# Side-chain swaps in a nanobody designed against PrtN

The target is pyocin activator protein PrtN from an unclassified *Bradyrhizobium*.

Target sequence: MLTGDCMTMLDLRQHYSSGGKPASRSFIYALEAQGELPPSVLLGGKRVWSRHAVLERDAARFRKAEERAVSSGKAA

Starting nanobody (VHH), numbered sequentially along the chain: QVQLVESGGGLVQAEGSLRLSCLVSGDIPSVYLMGWYRQAPGKQREFVARITDLDDTKYADSVRGRFTISKDNSKKTLYLQMGSLQPEDTAVYYCRLVPLSDYWGQGTQVTVSS

Computed backbone of the complex, before any changes:
């Protein structure tokens, strides 16, 4: 599980910051509830996320957005 | 909260060049995709190019090698450098920003005459 860096809640809040402000914890939990984050794991009692998996989920979300824009041109 | 304004469109002769700009106002997220899409009259909107916050780029096959997407973070501006323009590139070009919800600009007209 440690083949890449792990991210804590603080790291995720910084990762999804906007206008230089960290995202709220509520925002991060909403992403998780929407399936936009990988599953967390407990590491020494602390909840962490794989950085690689987080970046892969960002990329997947972007690919779906690209597909939607083409499909909204009446392919669906 | 975020607004996108395209500019730089216009009339140009075939084989000519144009640079489109998209000014982003408001708070830009740290993780994003920005892109250009186009729609010709009577046709479906199609993908042109996109770039992410990590500078990863992707192009439609129809524009690869002729168009270059770029951004200037300090100016909060997305660019599309269009070269070797052909009449089939005639369309309204739209800027898009994708954090969790989509933002679109109003579009800028590009017309390529023979």
């Amino acid at each position: 599980m440690l083949t890449g860096d792990c991210m804590t809640m603080l790291d995720l809040r910084q990762h999804y910051s906007s206008g230089g402000k960290p995202a709220s914890r509520s925002f991060i939990y909403a992403l998780e509830a929407q399936g936009e984050l990988p599953p967390s794991v407990l590491l020494g009692g602390k909840r962490v996320w794989s950085r690689h998996a987080v970046l892969e989920r960002d990329a997947a979300r972007f690919r779906k957005a690209e597909e939607r824009a083409v499909s909204s041109g009446k392919a669906a | 909260q975020v607004q996108l304004v395209e500019s730089g469109g216009g009339l140009v002769q075939a084989e000519g060049s144009l640079r489109l700009s998209c000014l982003v106002s408001g708070d830009i997220p740290s993780v994003y995709l920005m892109g250009w899409y186009r729609q010709a009259p009577g046709k479906q909107r199609e993908f042109v190019a996109r770039i992410t916050d990590l500078d990863d780029t992707k192009y439609a096959d129809s524009v690869r090698g002729r168009f270059t997407i770029s951004k200037d973070n300090s100016k909060k501006t997305l660019y599309l450098q269009m070269g070797s323009l052909q009449p089939e590139d005639t369309a309204v070009y739209y800027c898009r920003l994708v954090p969790l919800s989509d933002y679109w600009g109003q579009g800028t007209q590009v017309t390529v005459s023979s």

Nothing here is measured: every structure and outcome is a computed prediction.

## Pro29→Val

Swapping Pro29 for valine in the binder's CDR1 loop gives a poorer predicted binder. Neither this mutant nor the starting design can be placed reliably on the target, so contacts cannot explain the difference. The starting design remains the parent, the best design so far and the basis for the next mutant.

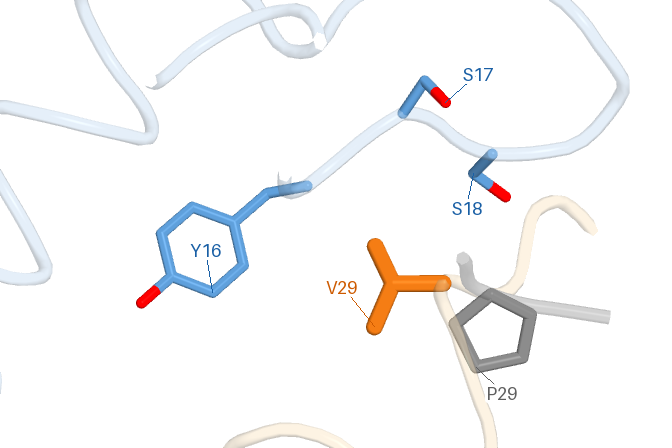
Pro29→Val near target Tyr16, Ser17 and Ser18, with the old side chain gray, the new one orange and target residues blue. Here and below, any dashes link polar atoms that lie close in one sampled model; the discussion ignores those that don't recur across predictions.

## Tyr32→Phe

With Tyr32→Phe in CDR1, the ranking is essentially unchanged. The new ring, which lacks tyrosine's hydroxyl, only grazes target Phe62, apparently too lightly to matter. The swap is not kept.

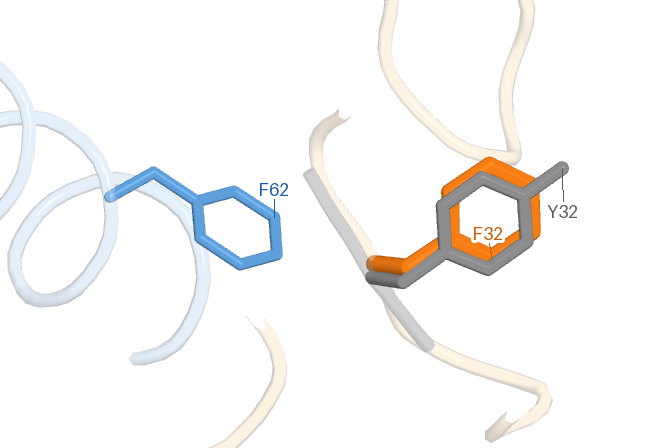
Tyr32→Phe beside target Phe62.

## Asp53→Tyr

The CDR2 swap Asp53→Tyr ranks higher and becomes the parent. Where the starting design has no dependable placement, this mutant rests Tyr53 against target His15 and Phe62, both in helices. An aromatic ring probably suits these neighbours better than a small carboxylate, which is costly to remove from water.

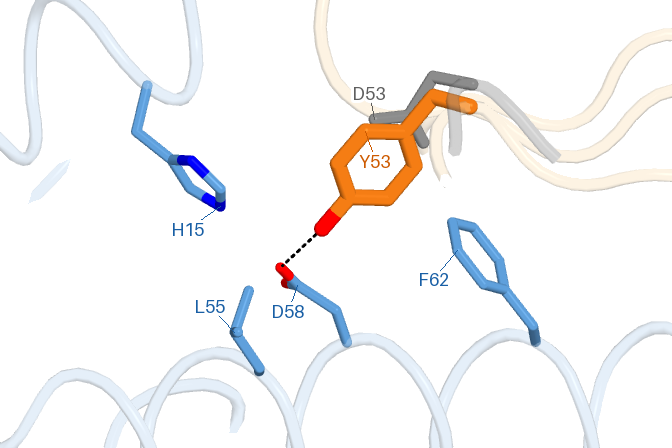
Asp53→Tyr with target His15, Leu55, Asp58 and Phe62.

## Ser30→Tyr/Tyr53→Pro

Combining Ser30→Tyr in CDR1 with Tyr53→Pro makes the modelled interaction much weaker. In the parent, Ser30 hydrogen-bonds to target loop residue Ser17, including backbone to backbone, while Tyr53 meets target His15 and Phe62. The mutant has no reliable placement. Crowding at position 30 or loss of the aromatic ring at 53 could each be responsible, and neither swap is kept.

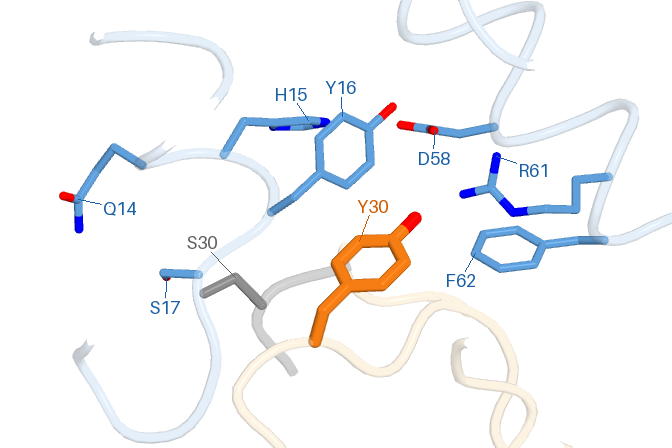
Ser30→Tyr, overlaid on the parent's pose, near target His15, Tyr16, Ser17 and Phe62.

## Lys58→Asn/Leu100→Met

Lys58→Asn in CDR2 and Leu100→Met in CDR3 together make a better predicted binder, and both are carried forward. Binder position 58 has no lasting contact with either side chain. Met100 keeps leucine's contacts with target Phe27, Leu31 and Arg61 and adds target Tyr16, although binder Leu33 loses touch with target Glu66. The longer, flexible methionine may fill this largely hydrophobic patch better, but the swaps are not tested separately.

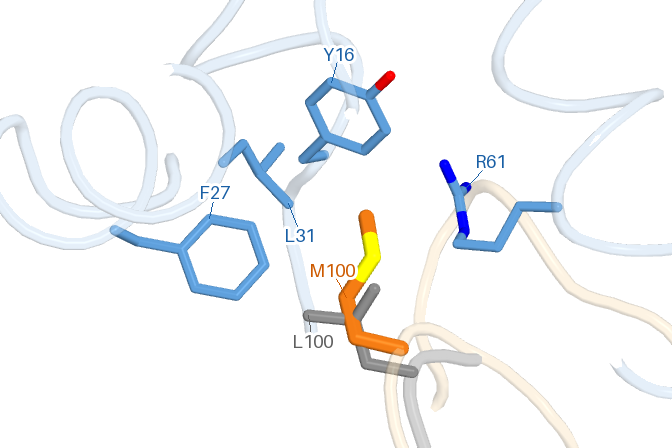
Leu100→Met among target Tyr16, Phe27, Leu31 and Arg61.

## Leu33→Arg

Leu33→Arg in CDR1 is expected to hurt, so the parent stays. Both side chains lie against target Phe62. Elsewhere, binder Arg45 gains a hydrogen bond to the backbone of target Ala69, while binder Val31 loses contact with target Asp58. Compact, nonpolar leucine may fit beside the ring with less disturbance to its loop.

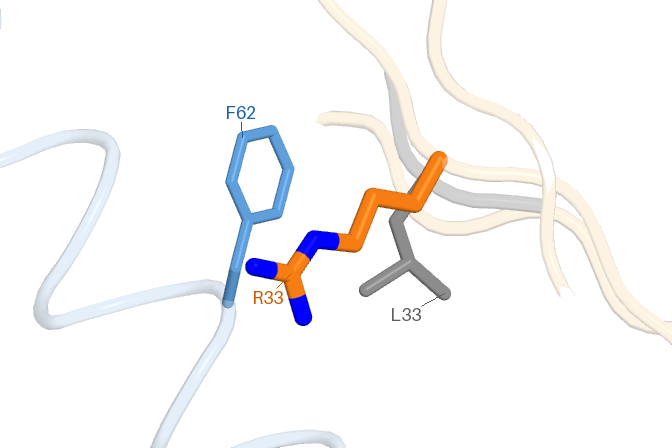
Leu33→Arg beside target Phe62.

## Pro29→Val on the current parent

Made in the current parent, Pro29→Val ranks far lower and is dropped. Pro29 only brushes target Ser17 and Ser18, yet without it the binder has no convincing placement. Such light contacts do not explain the loss. Proline restricts backbone rotation, so it may hold CDR1 in a shape that lets its neighbours bond to the target.

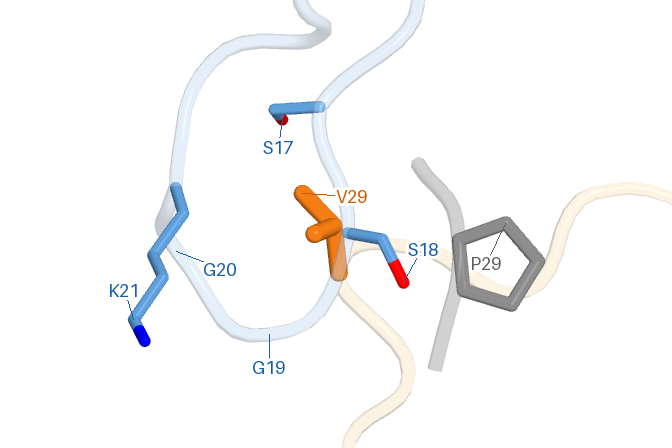
Pro29→Val, overlaid on the parent's pose, alongside target Ser17 through Lys21.

## Pro29→Val/Leu33→Arg

Pairing Pro29→Val with Leu33→Arg yields a much poorer predicted binder. The parent's contacts, Pro29 with target Ser17 and Ser18 and Leu33 with target Phe62, give way to an uncertain complex. Each swap is unfavourable alone, and neither rescues the other.

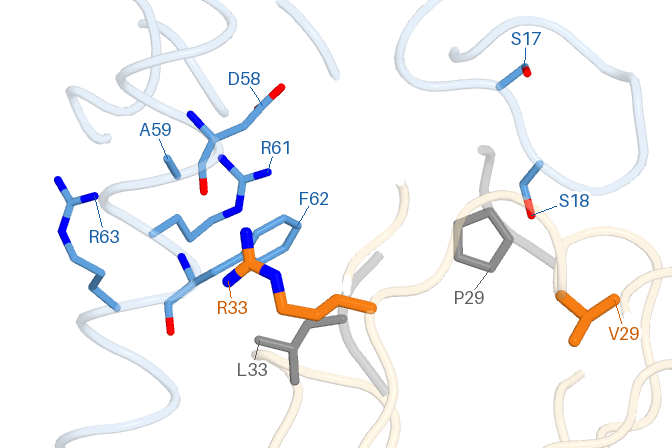
Pro29→Val/Leu33→Arg, overlaid on the parent's pose, with target residues including Ser17, Ser18 and Phe62.

## Pro29→Asp/Asp102→Ser

The modelled interaction weakens sharply with Pro29→Asp and the CDR3 swap Asp102→Ser. The mutant gives up both the proline beside target Ser17 and Ser18 and the salt bridge from Asp102 to target Arg68, and its position becomes uncertain. Since replacing proline with valine is already very damaging, the salt bridge's own worth remains unclear.

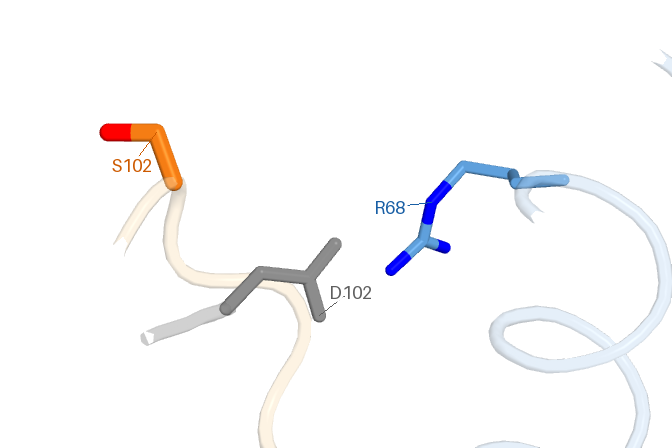
Asp102→Ser, overlaid on the parent's pose, near target Arg68.

## Asp27→Glu/Ser30→Gly

The CDR1 mutant Asp27→Glu/Ser30→Gly ranks far below the parent. Beforehand, Asp27 lies against target Gly19 and Ser30 hydrogen-bonds to target Ser17; afterwards, no dependable complex emerges. Glycine removes a hydroxyl and loosens the backbone, while glutamate extends the charge outward. Either might upset the pairing of the loops.

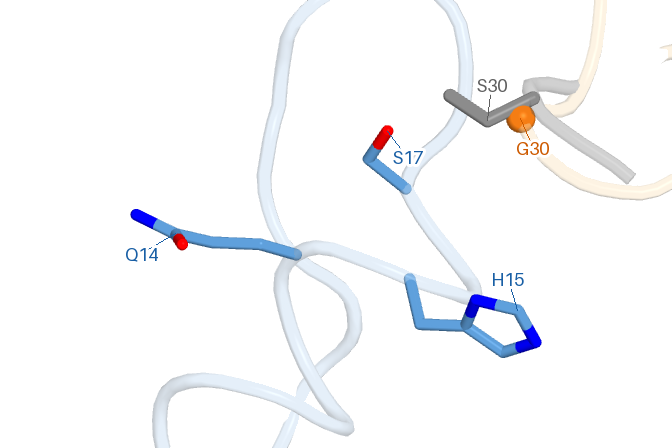
Ser30→Gly with target Gln14, His15 and Ser17.

## Val31→Thr/Arg50→Ser

Val31→Thr in CDR1 plus Arg50→Ser in CDR2 is expected to hurt. Val31 touches target His15, Tyr16 and Asp58, whereas threonine retains only His15, hydrogen-bonding to its backbone, as binder Ser30 now does too. At position 50, a salt bridge to target Glu66 becomes a hydrogen bond, and binder Tyr37 loses its bond to that glutamate. The new polar contacts seem not to repay the lost packing and charge pairing.

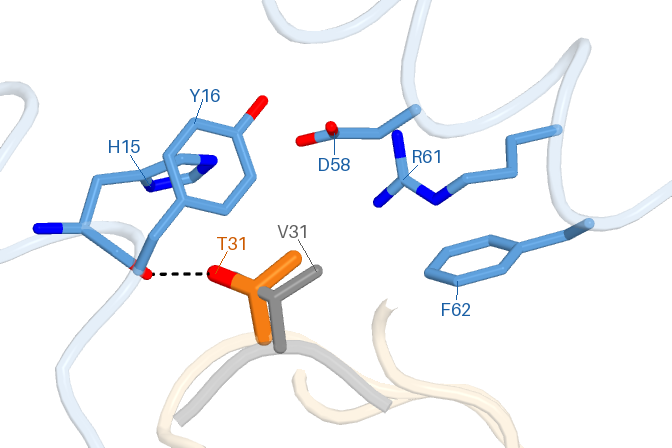
Val31→Thr among target His15, Tyr16, Asp58, Arg61 and Phe62.

## Ile28→Asn/Tyr32→Glu

With Ile28→Asn/Tyr32→Glu in CDR1, the nanobody is a far poorer predicted binder. The parent's Ile28 bonds backbone to backbone with target Gly19, and its Tyr32 skims target Phe62. The mutant cannot be placed with confidence. Asparagine could make the same backbone bond, so altered loop shape or the new charge at 32 are plausible causes.

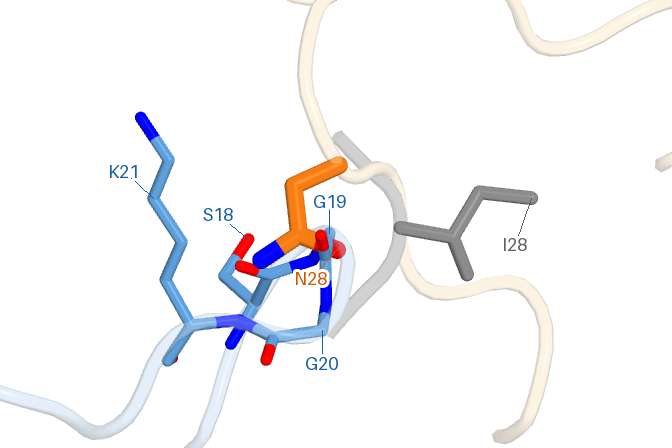
Ile28→Asn, overlaid on the parent's pose, beside target Ser18, Gly19, Gly20 and Lys21.

## Asp27→Ile/Arg96→Phe

A large fall in rank follows Asp27→Ile together with Arg96→Phe in CDR3. In the parent, Asp27 meets target Gly19, while Arg96 rests on target Ala65 and hydrogen-bonds to its backbone. Arg96 also sits near the like charge of target Arg68, but phenylalanine removes the hydrogen-bonding group along with any repulsion. The mutant lacks a reliable placement, and either swap may be to blame.

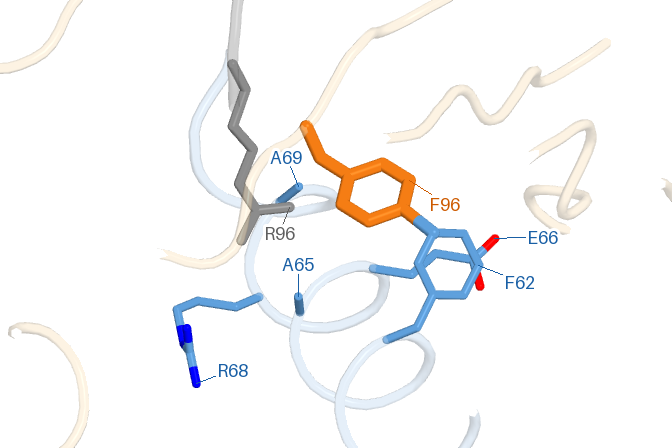
Arg96→Phe with target Phe62, Ala65, Glu66, Arg68 and Ala69.

## Tyr32→His

Tyr32→His weakens the modelled interaction. Histidine touches target Phe62 as lightly as tyrosine does. Binder Arg45 gains a bond to the backbone of target Ala69, but the backbone bond between binder Ile28 and target Gly19 disappears. Given that phenylalanine is tolerated in the starting design, a six-membered aromatic ring here may help support CDR1.

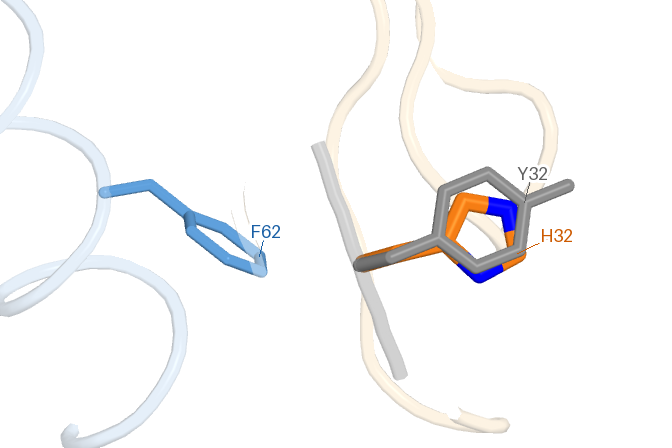
Tyr32→His beside target Phe62.

## Leu33→Tyr/Arg50→Lys

Leu33→Tyr/Arg50→Lys ranks much lower. Tyr33 still meets target Phe62, and Lys50 keeps the salt bridge to target Glu66. In the binder's framework, Gln44 gains contact with target Lys74 and Arg45 bonds to the backbone of target Ala69, while Tyr37 loses its hydrogen bond to target Glu66. That loss may contribute, but the contacts do not readily explain so large a drop.

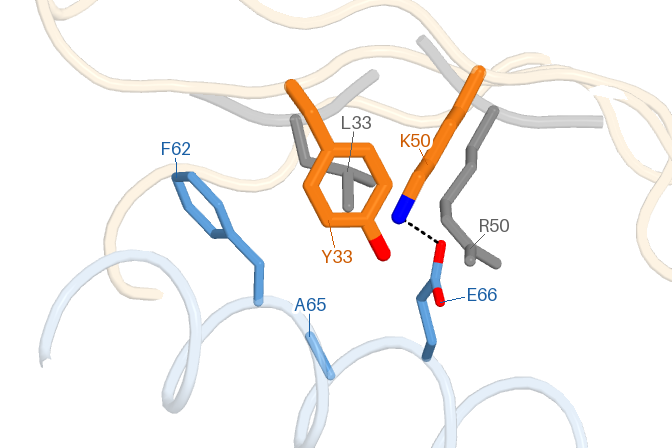
Leu33→Tyr/Arg50→Lys with target Phe62, Ala65 and Glu66.

## Ile28→Thr/Pro99→Asp

Ile28→Thr with the CDR3 swap Pro99→Asp is expected to help, and this mutant becomes the parent. Thr28 preserves the backbone bond to target Gly19. Whereas Pro99 only grazes target Arg61 and Phe62, Asp99 hydrogen-bonds to that arginine through its own backbone. Binder Arg45 also gains a bond to the backbone of target Ala69. Removing proline may let CDR3 settle more favourably, though neither swap can be credited alone.

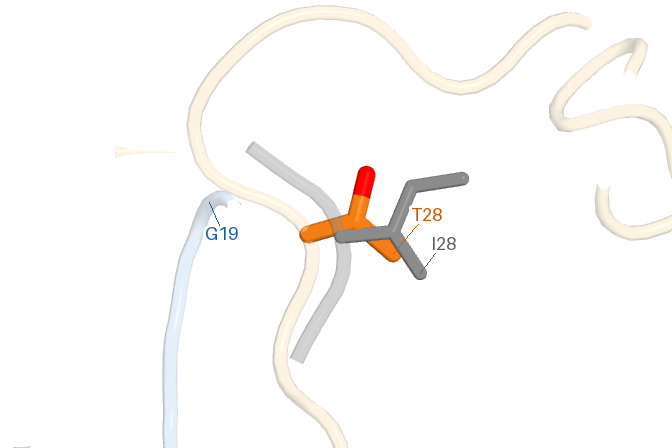
Ile28→Thr beside target Gly19.

## Asp27→Gly/Ser30→Asp

Against the new parent, Asp27→Gly/Ser30→Asp is a much poorer predicted binder. The parent's Asp27 lies along target Ser18 and Gly19, its backbone bonding to Ser18, and its Ser30 touches and hydrogen-bonds to target Ser17. The mutant has no trustworthy placement. Tyrosine, glycine and aspartate at 30 all accompany large losses, suggesting a need for a small, neutral hydroxyl side chain, although each comes with another swap.

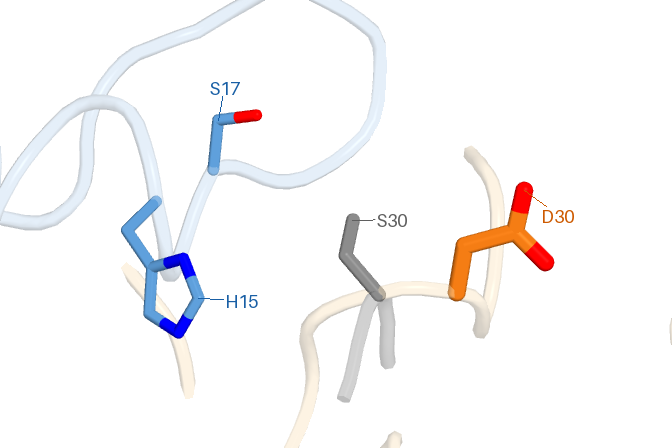
Ser30→Asp with target His15 and Ser17.

## Pro29→Lys/Leu33→Asp

The modelled interaction gets far weaker with Pro29→Lys/Leu33→Asp. Lys29 trades proline's light contacts for packing against target Ser18 and Phe27, and Asp33 still meets target Phe62. Binder Ser30 gains a bond to the backbone of target His15, and binder Tyr37 replaces Arg50 in packing against target Glu66. However, the backbones of binder Asp27 and Asp99 lose their bonds to target Ser18 and Arg61, respectively. A looser loop and a carboxylate against an aromatic ring could both be costly, and neither swap is kept.

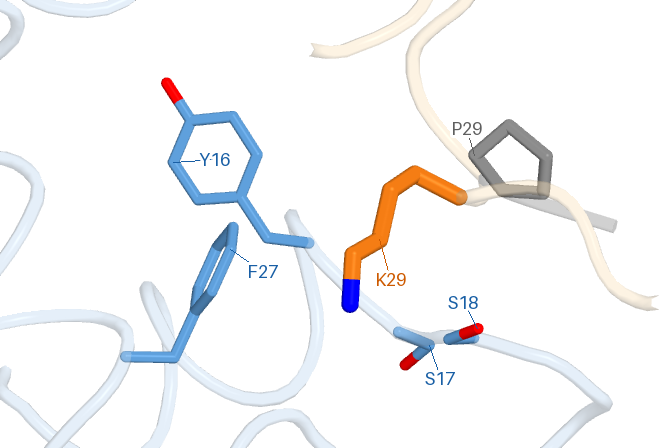
Pro29→Lys with target Tyr16, Ser17, Ser18 and Phe27.

## The resulting design

The best design carries Ile28→Thr/Asp53→Tyr/Lys58→Asn/Pro99→Asp/Leu100→Met. It ranks far above the start, and its interface is predicted with confidence.

Final sequence: QVQLVESGGGLVQAEGSLRLSCLVSGDTPSVYLMGWYRQAPGKQREFVARITYLDDTNYADSVRGRFTISKDNSKKTLYLQMGSLQPEDTAVYYCRLVDMSDYWGQGTQVTVSS

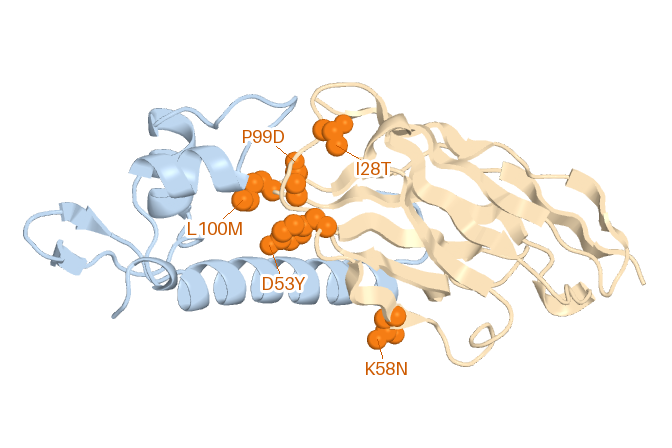
The whole final complex, with the target pale blue, the binder pale orange and side chains that differ from the start as orange spheres.

## What PrtN wants from a binder

Along the target's Ser17–Gly19 loop, the predictions favor a CDR1 that can hydrogen-bond through its backbone, as Asp27, Thr28 and Ser30 do. Pro29 and a tyrosine or perhaps phenylalanine at 32 appear to support that shape despite making little contact themselves.

Against the target's helices, they favor nonpolar side chains: Val31 by target His15 and Tyr16, Leu33 and Val98 by target Phe62, and Met100 by target Tyr16 and Leu31. Tyrosine at 53 is the only improvement isolated by a single swap, although it is not among the final design's main contacts.

The favored polar network places binder Tyr37, Arg50 and Arg96 around target Glu66, Asp102 opposite target Arg68, and the backbone of Asp99 against target Arg61. Framework Arg45 and Trp104 extend the interface to target Ala69 and the tail beyond it.

The predictions argue against replacing Pro29, putting a charge at 33 or using histidine at 32. Less directly, paired swaps warn against changing Asp27, Ser30, Arg50 or Arg96. An added hydrogen bond is a poor guide by itself, since the one from binder Arg45 to target Ala69 appears in both higher- and lower-ranked mutants.